# Shaping a minibinder for bacterial tRNA-specific adenosine deaminase

A phenylalanine juts from the first helix of bacterial tRNA-specific adenosine deaminase, its aromatic ring flanked by lysines. This enzyme, which converts adenosine to inosine in tRNA, was the target for a series of variants of a 63-residue minibinder. All structures and binding effects described here were predicted by a model, and experiments might show something different.

Target sequence: MNIEKDIFFMKQALREARQAYDEDEVPVGCVIVKDNKIIARGHNTIEKLQDPTAHAEILCIGAAAQYLENWRLVDTVLYCTLEPCLMCAGAIQQARVRRIVWAAPDLRLGAGGSWINVFTEKHPFHRVECFSGICREESEQLMKQFFIEKRKEKREK

Starting binder: MDKEELYKNITEEDAREALERIEKEGGYYFTIEDLAAIAAIAKENGIPVTASNLVKVALEALN

Predicted starting complex, target first:
Amino acid sequence: MNIEKDIFFMKQALREARQAYDEDEVPVGCVIVKDNKIIARGHNTIEKLQDPTAHAEILCIGAAAQYLENWRLVDTVLYCTLEPCLMCAGAIQQARVRRIVWAAPDLRLGAGGSWINVFTEKHPFHRVECFSGICREESEQLMKQFFIEKRKEKREK
Amino acid sequence: MDKEELYKNITEEDAREALERIEKEGGYYFTIEDLAAIAAIAKENGIPVTASNLVKVALEALN
């Protein structure tokens, strides 16, 4: 509804993504907001934890549930720098997140429309409002930088 | 609320001071556009748009 607020919170998700970059992780970041306050932050930590499910969204959902002392994240907005994959889209629906906003599409694995669209399917318990493209160019540049750097490191080794 | 509307509520000098306080107390670099987003949050919550209130609202939003 308020694009300036969406940009503001997406910039915070991008700060998390830059932390993932600095930790040599695919630079995906996430924040969860309730009542205009960030209640959880997270970024991709798959390599650090050796956990294939340690996506920014998954870690953020867990932290928000701890913050609220409730696994239902009612009336929350999730901001992620990358379109959620099938796993994360399911977790977002399970958690009863009201709205998801993402920056860049994930053309290979995006479950918000790029590969498949889970959010337009009738979910038996919950509907998630979706919005995309907030800070898209900034997110895409960070992703491009990361994979360019990874390719250089491979050739130099 | 955009930057133009923000400056109808506070001076440019007050805005810069607010940004400096937010950076110092919160550890984040904010632009004027970010401060305008904070002003939108303040207005939505019925909080008067003043430099002091914007600092408080920003730090609470960042939690």
């Amino acid at each position: 509804m308020n694009i300036e607020k969406d940009i503001f919170f997406m910039k915070q998700a991008l700060r998390e993504a830059r932390q993932a970059y600095d930790e040599d992780e695919v630079p995906v970041g996430c924040v969860i907001v309730k009542d205009n306050k960030i209640i959880a932050r997270g970024h991709n930590t798959i390599e650090k934890l050796q956990d294939p499910t340690a996506h920014a969204e998954i870690l953020c959902i867990g932290a928000a549930a701890q913050y609220l002392e409730n696994w239902r994240l009612v009336d929350t907005v999730l901001y992620c720098t990358l379109e959620p994959c099938l796993m994360c889209a399911g977790a977002i629906q399970q958690a009863r997140v009201r709205r998801i906003v993402w920056a860049a599409p994930d053309l290979r694995l995006g479950a918000g429309g790029s590969w498949i669209n889970v959010f337009t399917e009738k979910h038996p318990f919950h509907r998630v409002e979706c919005f995309s493209g907030i800070c898209r160019e900034e997110s895409e540049q960070l992703m491009k930088q990361f994979f360019i750097e990874k390719r250089k490191e491979k050739r130099e080794k | 609320m955009d930057k133009e509307e923000l400056y109808k509520n506070i001076t440019e000098e007050d805005a810069r001071e607010a940004l400096e306080r937010i950076e110092k107390e919160g550890g984040y670099y904010f632009t004027i556009e970010d401060l305008a987003a904070i002003a939108a949050i303040a207005k939505e919550n019925g909080i008067p748009v003043t430099a002091s209130n914007l600092v408080k609202v920003a730090l609470e939003a960042l939690n």

Each variant was built on, and compared with, the best design so far, called the template. The first template was the starting binder, which the model could not place reliably on the target.

1. Changing aspartate 34 to glutamate, in the binder's third helix, was predicted to be damaging. The substitution kept the negative charge and lengthened the side chain by one carbon. Neither design had a dependable position on the target, so no contact could explain the loss.

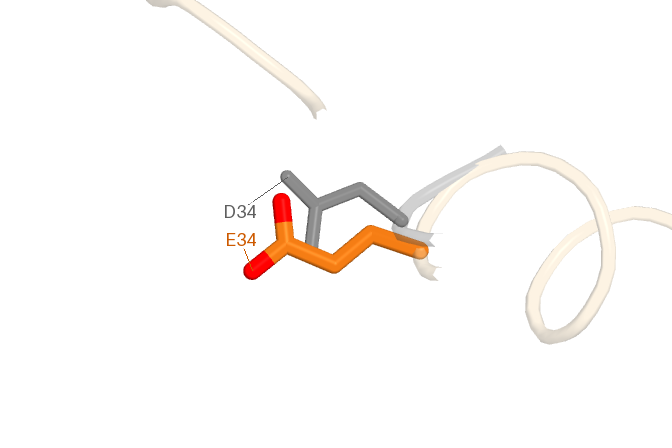
Aspartate 34 to glutamate, with the old binder laid onto the new pose, the old side chain gray and the new one orange; target residues, blue in close-ups, were too distant to draw here. Each close-up shows one of several predicted models, with close polar atoms joined by dashes; the discussion ignores those that don't recur across predictions.

2. Isoleucine 38 to arginine in the third helix, together with leucine 62 to tyrosine in the fourth, came out behind in the prediction. Two aliphatic binder residues gave way to a charge and an aromatic ring. The binding mode remained uncertain, and their effects could not be separated.

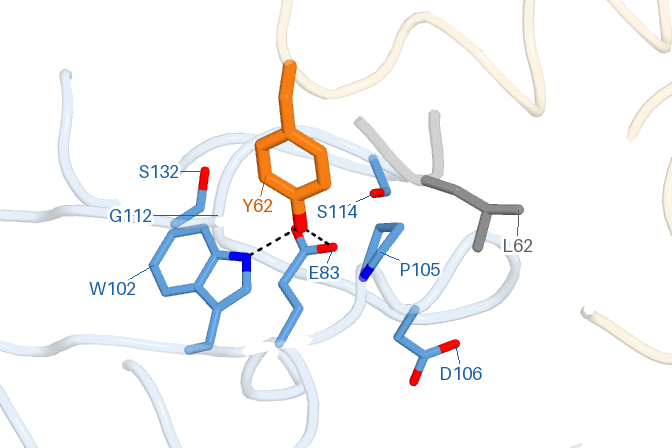
Leucine 62 to tyrosine, with the old binder laid onto the new pose, near target residues including Trp102, Pro105 and Asp106.

3. On its own, leucine 62 to tyrosine was predicted to destabilize the complex. A bulky, rigid ring may have suited this end of the helix poorly, but there was no trustworthy interface against which to check that idea.

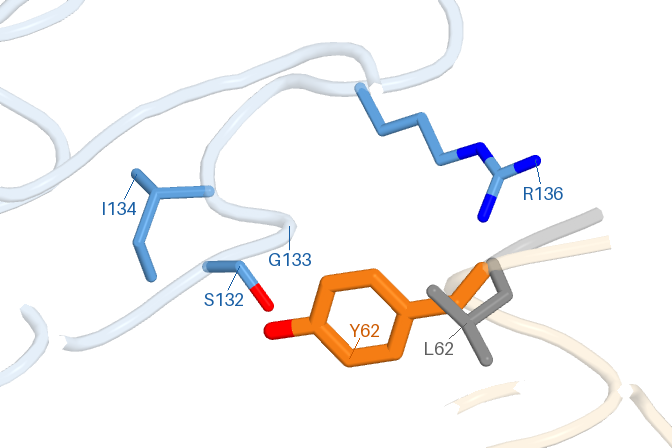
Leucine 62 to tyrosine, with the old binder laid onto the new pose, near target Ser132, Gly133, Ile134 and Arg136.

4. The variant carrying only isoleucine 38 to leucine was predicted to bind more weakly. These side chains differ in branching rather than size, which hinted that shape mattered at this binder position. The placement was again unreliable, and the starting binder remained the template.

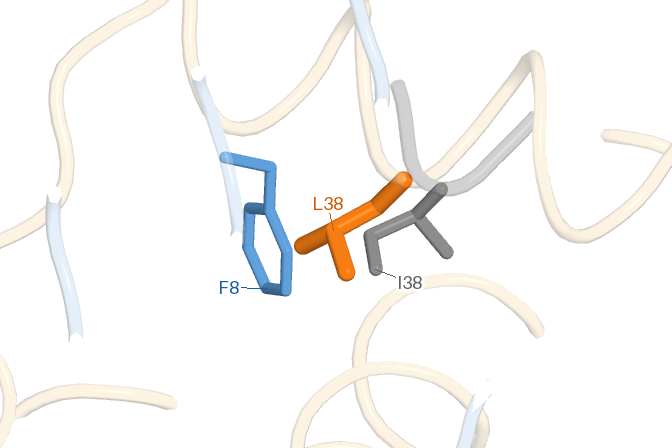
Binder isoleucine 38 to leucine, beside target Phe8.

5. Alanine 40 to valine, in the third helix, was predicted to be highly advantageous. The binder now took up a defined position, with Val40 resting against target Lys5. Lysine has a long hydrocarbon stem below its charge, and valine's two extra methyl groups probably gave that stem a better surface to lie on. This variant became the template.

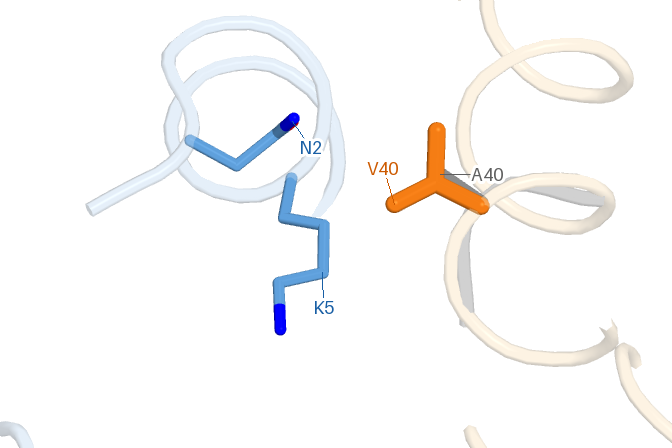
Alanine 40 to valine, with target Asn2 and Lys5.

6. Pairing threonine 31 to tyrosine with valine 40 to threonine was predicted to be damaging. In the loop before the third helix, Tyr31 only grazed target Lys11, as threonine had. Thr40 brushed target Asn2 and Lys5 without reproducing valine's packing, and a new hydrogen bond from the binder's Met1 backbone to target Glu4 did not compensate. Trading a methyl for a hydroxyl at position 40 was a plausible cause, though it was not tested alone.

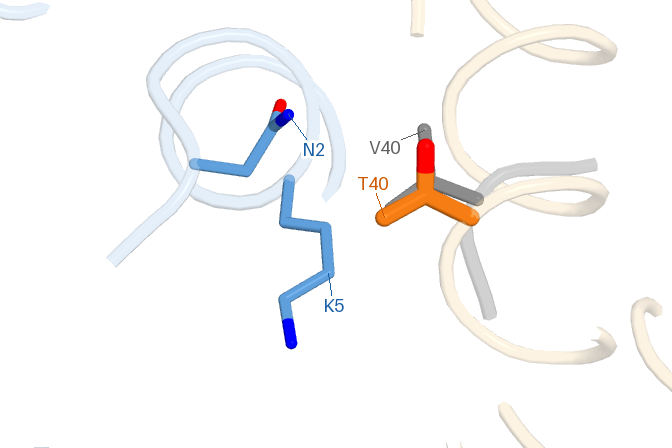
Valine 40 to threonine, with target Asn2 and Lys5.

7. With tyrosine 28 to glutamine and leucine 62 to methionine, the design came out far behind in the prediction. In the template, the loop residue Tyr28 lay against target Arg15 and hydrogen-bonded to target Arg41. Leu62 packed against target Phe8 and Gln12, while its backbone also bonded to Arg41. The variant had no settled placement, and this pair alone could not show which substitution was responsible.

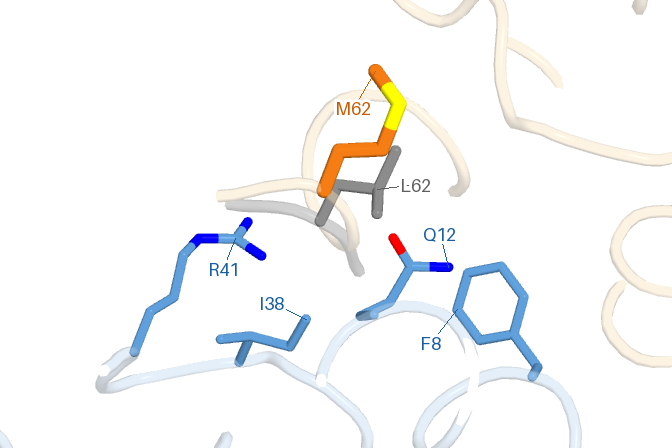
Leucine 62 to methionine, with the variant laid onto the template's pose, among target Phe8, Gln12, Ile38 and Arg41.

8. Threonine 31 to aspartate plus alanine 36 to isoleucine was predicted to stabilize the complex. Asp31 turned a glancing contact with target Lys11 into a salt bridge. On the third helix, Ile36 just reached target Glu4, where alanine had made no lasting contact. The charge pair was the more obvious explanation, but neither substitution was isolated, and both entered the template.

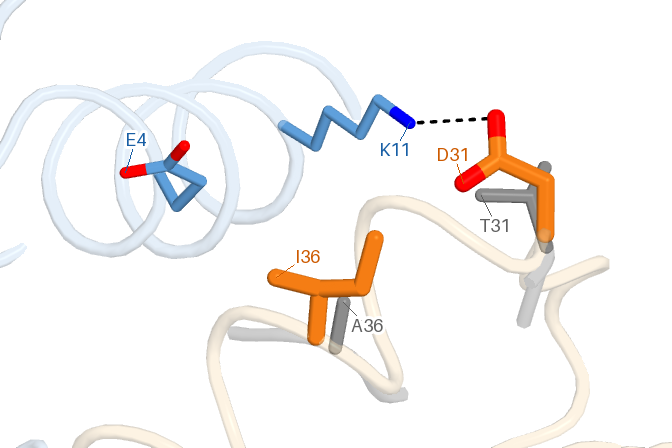
Threonine 31 to aspartate and alanine 36 to isoleucine, with target Glu4 and Lys11.

9. At the binder's C-terminus, alanine 61 to threonine with asparagine 63 to glutamate gave a variant predicted to bind more weakly. Thr61 kept the backbone-to-backbone hydrogen bond with Ile38, on a target strand, and added packing against target Phe8 and Phe9. Asn63 had leaned on target Lys37 and hydrogen-bonded to the backbone of target Ile38, whereas Glu63 held no steady contact. That loss may have outweighed the added packing.

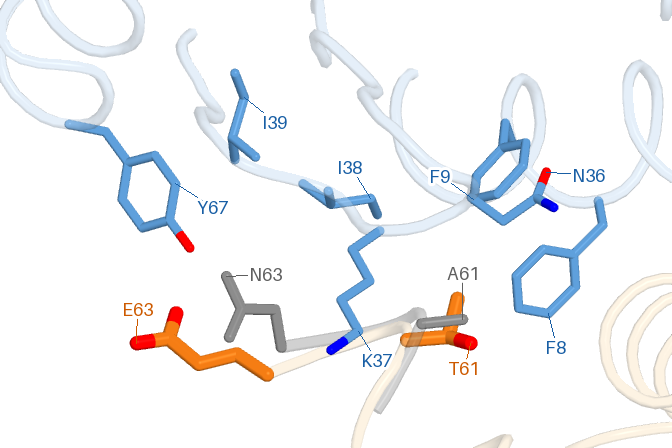
Alanine 61 to threonine and asparagine 63 to glutamate, with target residues including Phe8, Phe9, Lys37 and Ile38.

10. The single substitution of asparagine 63 to glutamine came out behind in the prediction. Gln63 only skimmed target Lys37, Ile38 and Tyr67 and lost the hydrogen bond to the strand, although binder Tyr28 gained one to target Arg41. Both side chains end in an amide, so the strand seemed to favor asparagine's shorter reach.

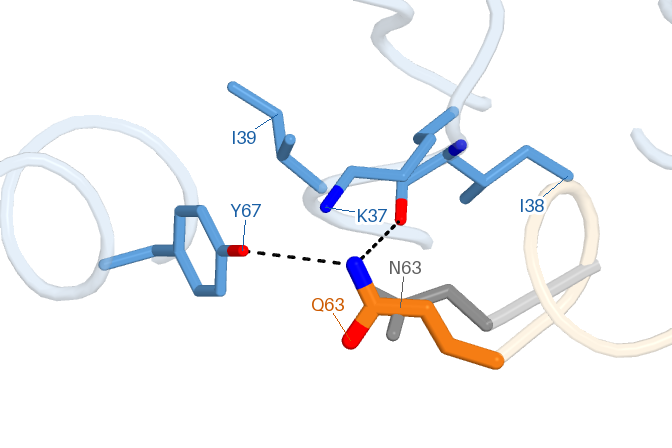
Asparagine 63 to glutamine, with target Lys37, Ile38, Ile39 and Tyr67.

11. Tyrosine 28 to leucine, combined with glutamate 44 to arginine, was predicted to be severely damaging. Tyr28 had rested on target Arg15, while Glu44, on the third helix, had formed a salt bridge with target Lys5 and a hydrogen bond with target Asn36. The model could no longer position the binder with confidence. Putting a positive charge beside Lys5, removing the aromatic ring, or both could have been to blame.

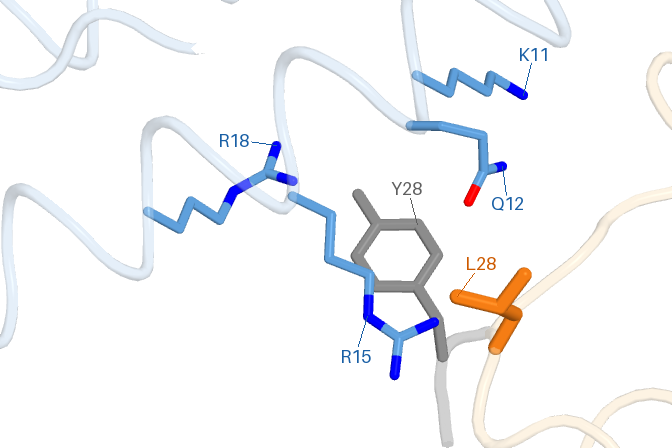
Tyrosine 28 to leucine, with the variant laid onto the template's pose, near target Lys11, Gln12, Arg15 and Arg18.

12. Valine 40 to glutamine and leucine 62 to aspartate were together predicted to destabilize the complex greatly. Val40 had covered target Lys5, and Leu62 target Phe8 and Gln12. With both made polar, the binder lost its defined position, probably for want of hydrophobic packing, though each substitution's share was unknown.

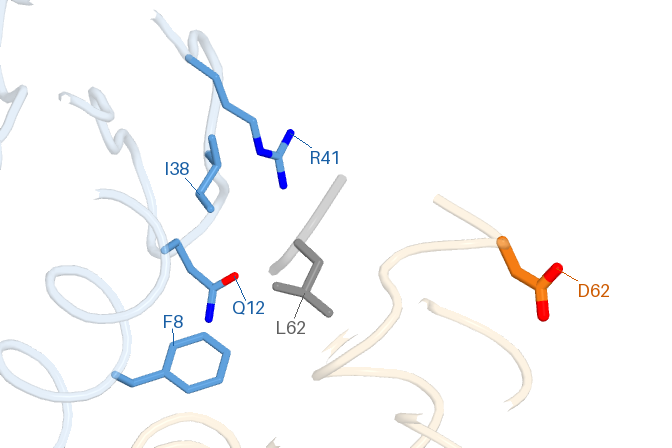
Leucine 62 to aspartate, with the variant laid onto the template's pose, among target Phe8, Gln12, Ile38 and Arg41.

13. With leucine 62 to methionine alone, the design was predicted to bind much more tightly, and it became the template. Met62 kept leucine's packing against target Phe8 and Gln12 and its backbone hydrogen bond to target Arg41, while binder Tyr28 stopped packing against target Arg15. These contacts did not explain the gain, though a flexible, unbranched chain may simply have fitted better. The result pointed to Gln28 as the likelier problem in variant 7, albeit on an earlier template.

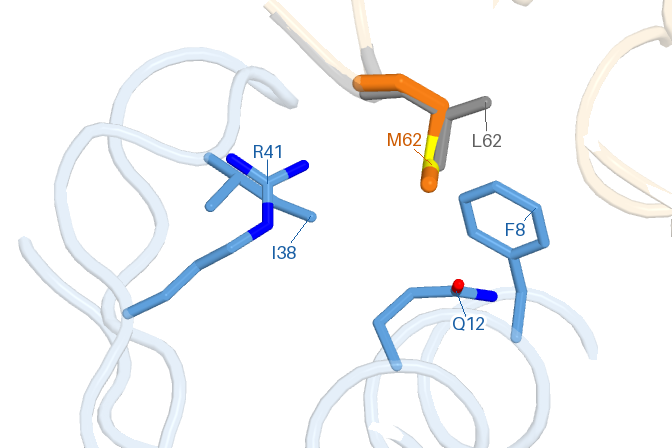
Leucine 62 to methionine, among target Phe8, Gln12, Ile38 and Arg41.

14. Glutamate 60 to isoleucine with asparagine 63 to aspartate fell far behind in the prediction. Glu60, on the fourth helix, had made only light contact with target Lys37, while Asn63 had packed against that lysine and bonded to the backbone of target Ile38. The variant's placement was uncertain. Aspartate lacks asparagine's side-chain hydrogen-bond donor, which offered one explanation, but Ile60 may also have contributed.

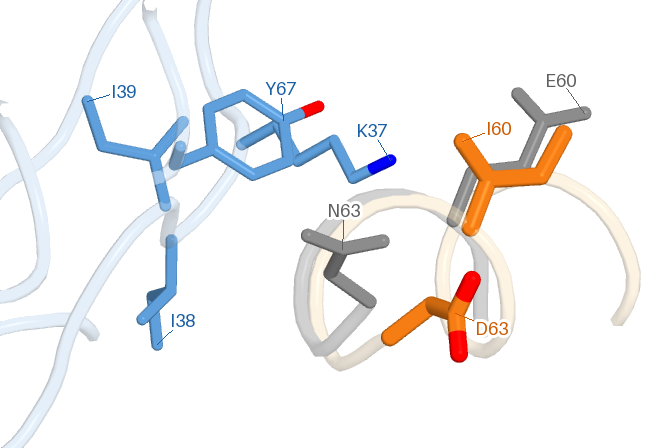
Asparagine 63 to aspartate and glutamate 60 to isoleucine, with target Lys37, Ile38, Ile39 and Tyr67.

15. Alanine 37 to glycine, in the third helix, was predicted to be tolerated, with no clear gain or loss. Alanine had packed against target Glu4 and Phe8, whereas glycine only brushed these and Lys5, and binder Val40 lost its packing there too. In exchange, the binder's Tyr29 backbone hydrogen-bonded to target Arg15, Phe30 settled against the same arginine, and Glu33 met target Ile7. The changes appeared to cancel, and the template was kept.

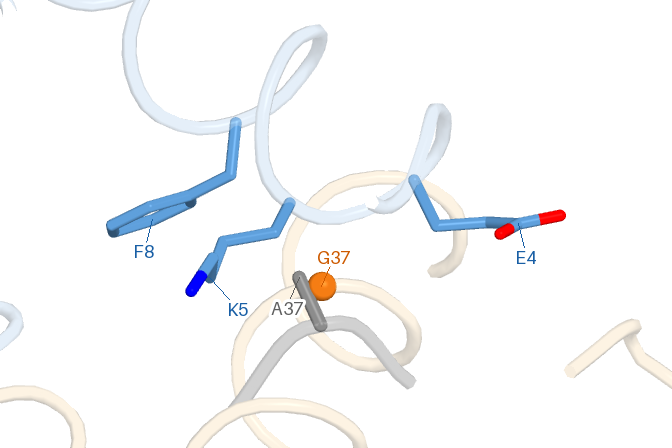
Alanine 37 to glycine, with target Glu4, Lys5 and Phe8.

16. Combining tyrosine 29 to lysine with alanine 37 to glycine was predicted to be advantageous, and both were carried forward. The template's Tyr29 had no steady target contact, while Lys29 bonded through its backbone to target Arg15. Gly37 again touched the target only lightly. Binder Phe30 gained packing against target Gln12 and Arg15, and Glu33 against target Ile7, while Val40 came off target Lys5 and Met62 off target Phe8. Since glycine alone was neutral, lysine seemed to tip the balance in this setting. Tyrosine had made the same backbone bond in variant 15, so the benefit may have been indirect, through the seating of the loop.

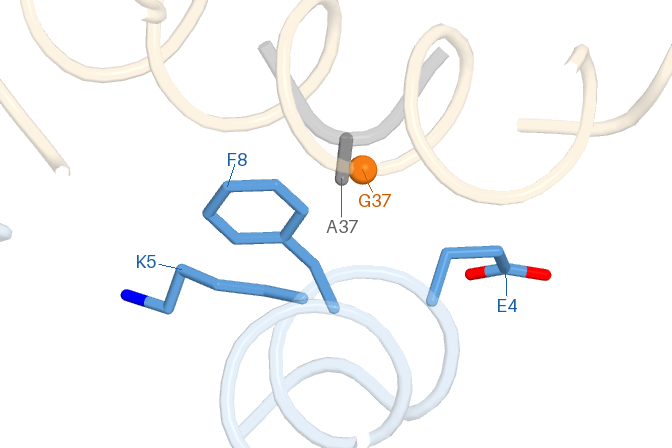
Alanine 37 to glycine in the double variant, with target Glu4, Lys5 and Phe8.

17. Phenylalanine 30 to isoleucine, in the same loop, was predicted to destabilize the complex. The ring had spanned target Phe8, Gln12 and Arg15, while isoleucine scarcely reached Gln12. Elsewhere, binder Tyr28 met target Arg15, and Ala61 and Met62 met target Phe8, but binder Ile41 left Phe8 and Met62 left target Ile38. The smaller, branched side chain apparently could not replace a broad aromatic face.

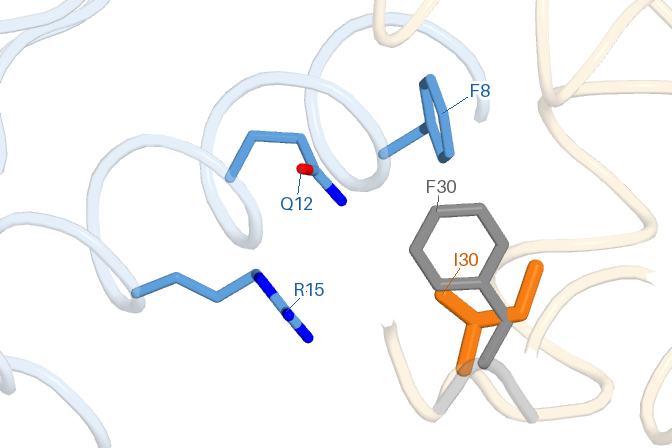
Phenylalanine 30 to isoleucine, with target Phe8, Gln12 and Arg15.

The best design overall was variant 16, which had a confidently modelled interface and came out far ahead of the starting binder in the prediction. It carried Lys29, Asp31, Ile36, Gly37, Val40 and Met62.

Final binder: MDKEELYKNITEEDAREALERIEKEGGYKFDIEDLIGIAVIAKENGIPVTASNLVKVALEAMN

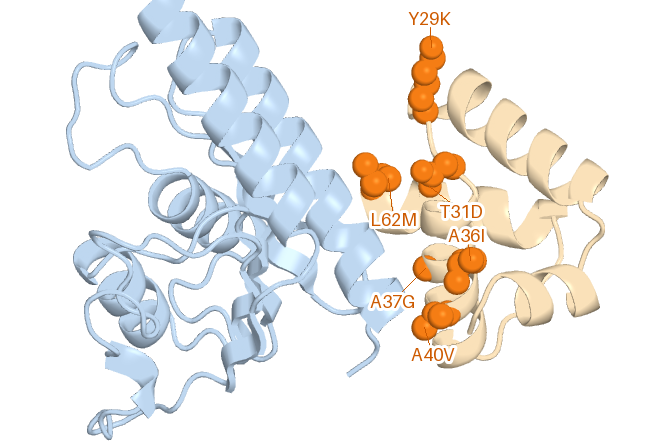
The final complex, with the target pale blue, the binder pale orange and the side chains that differ from the start as orange spheres.

The predictions favored a binder that surrounded target Phe8 with hydrophobic side chains and met the flanking lysines with acids. Binder Phe30, Ile38 and Ile41 covered the ring, with help from Asp34. Binder Asp31, Glu33 and Asp34 formed salt bridges with target Lys11, and Glu44 with target Lys5. Around this center, hydrogen bonds involving backbone atoms tied binder position 29 to target Arg15, positions 61 and 63 to target Ile38, and position 62 to target Arg41.

The clearest predicted preferences in the binder were an aromatic ring at position 30, a compact hydrophobic valine at 40, a flexible methionine at 62 and the short amide of asparagine at 63. Lysine at 29 was favored alongside glycine at 37. The predictions argued against isoleucine at 30 and tyrosine at 62, and even against conservative swaps to glutamate at 34, leucine at 38 or glutamine at 63. On the weaker evidence of paired substitutions, they also discouraged polar side chains at 40, acids at 62 or 63, a positive charge at 44 and the removal of Tyr28.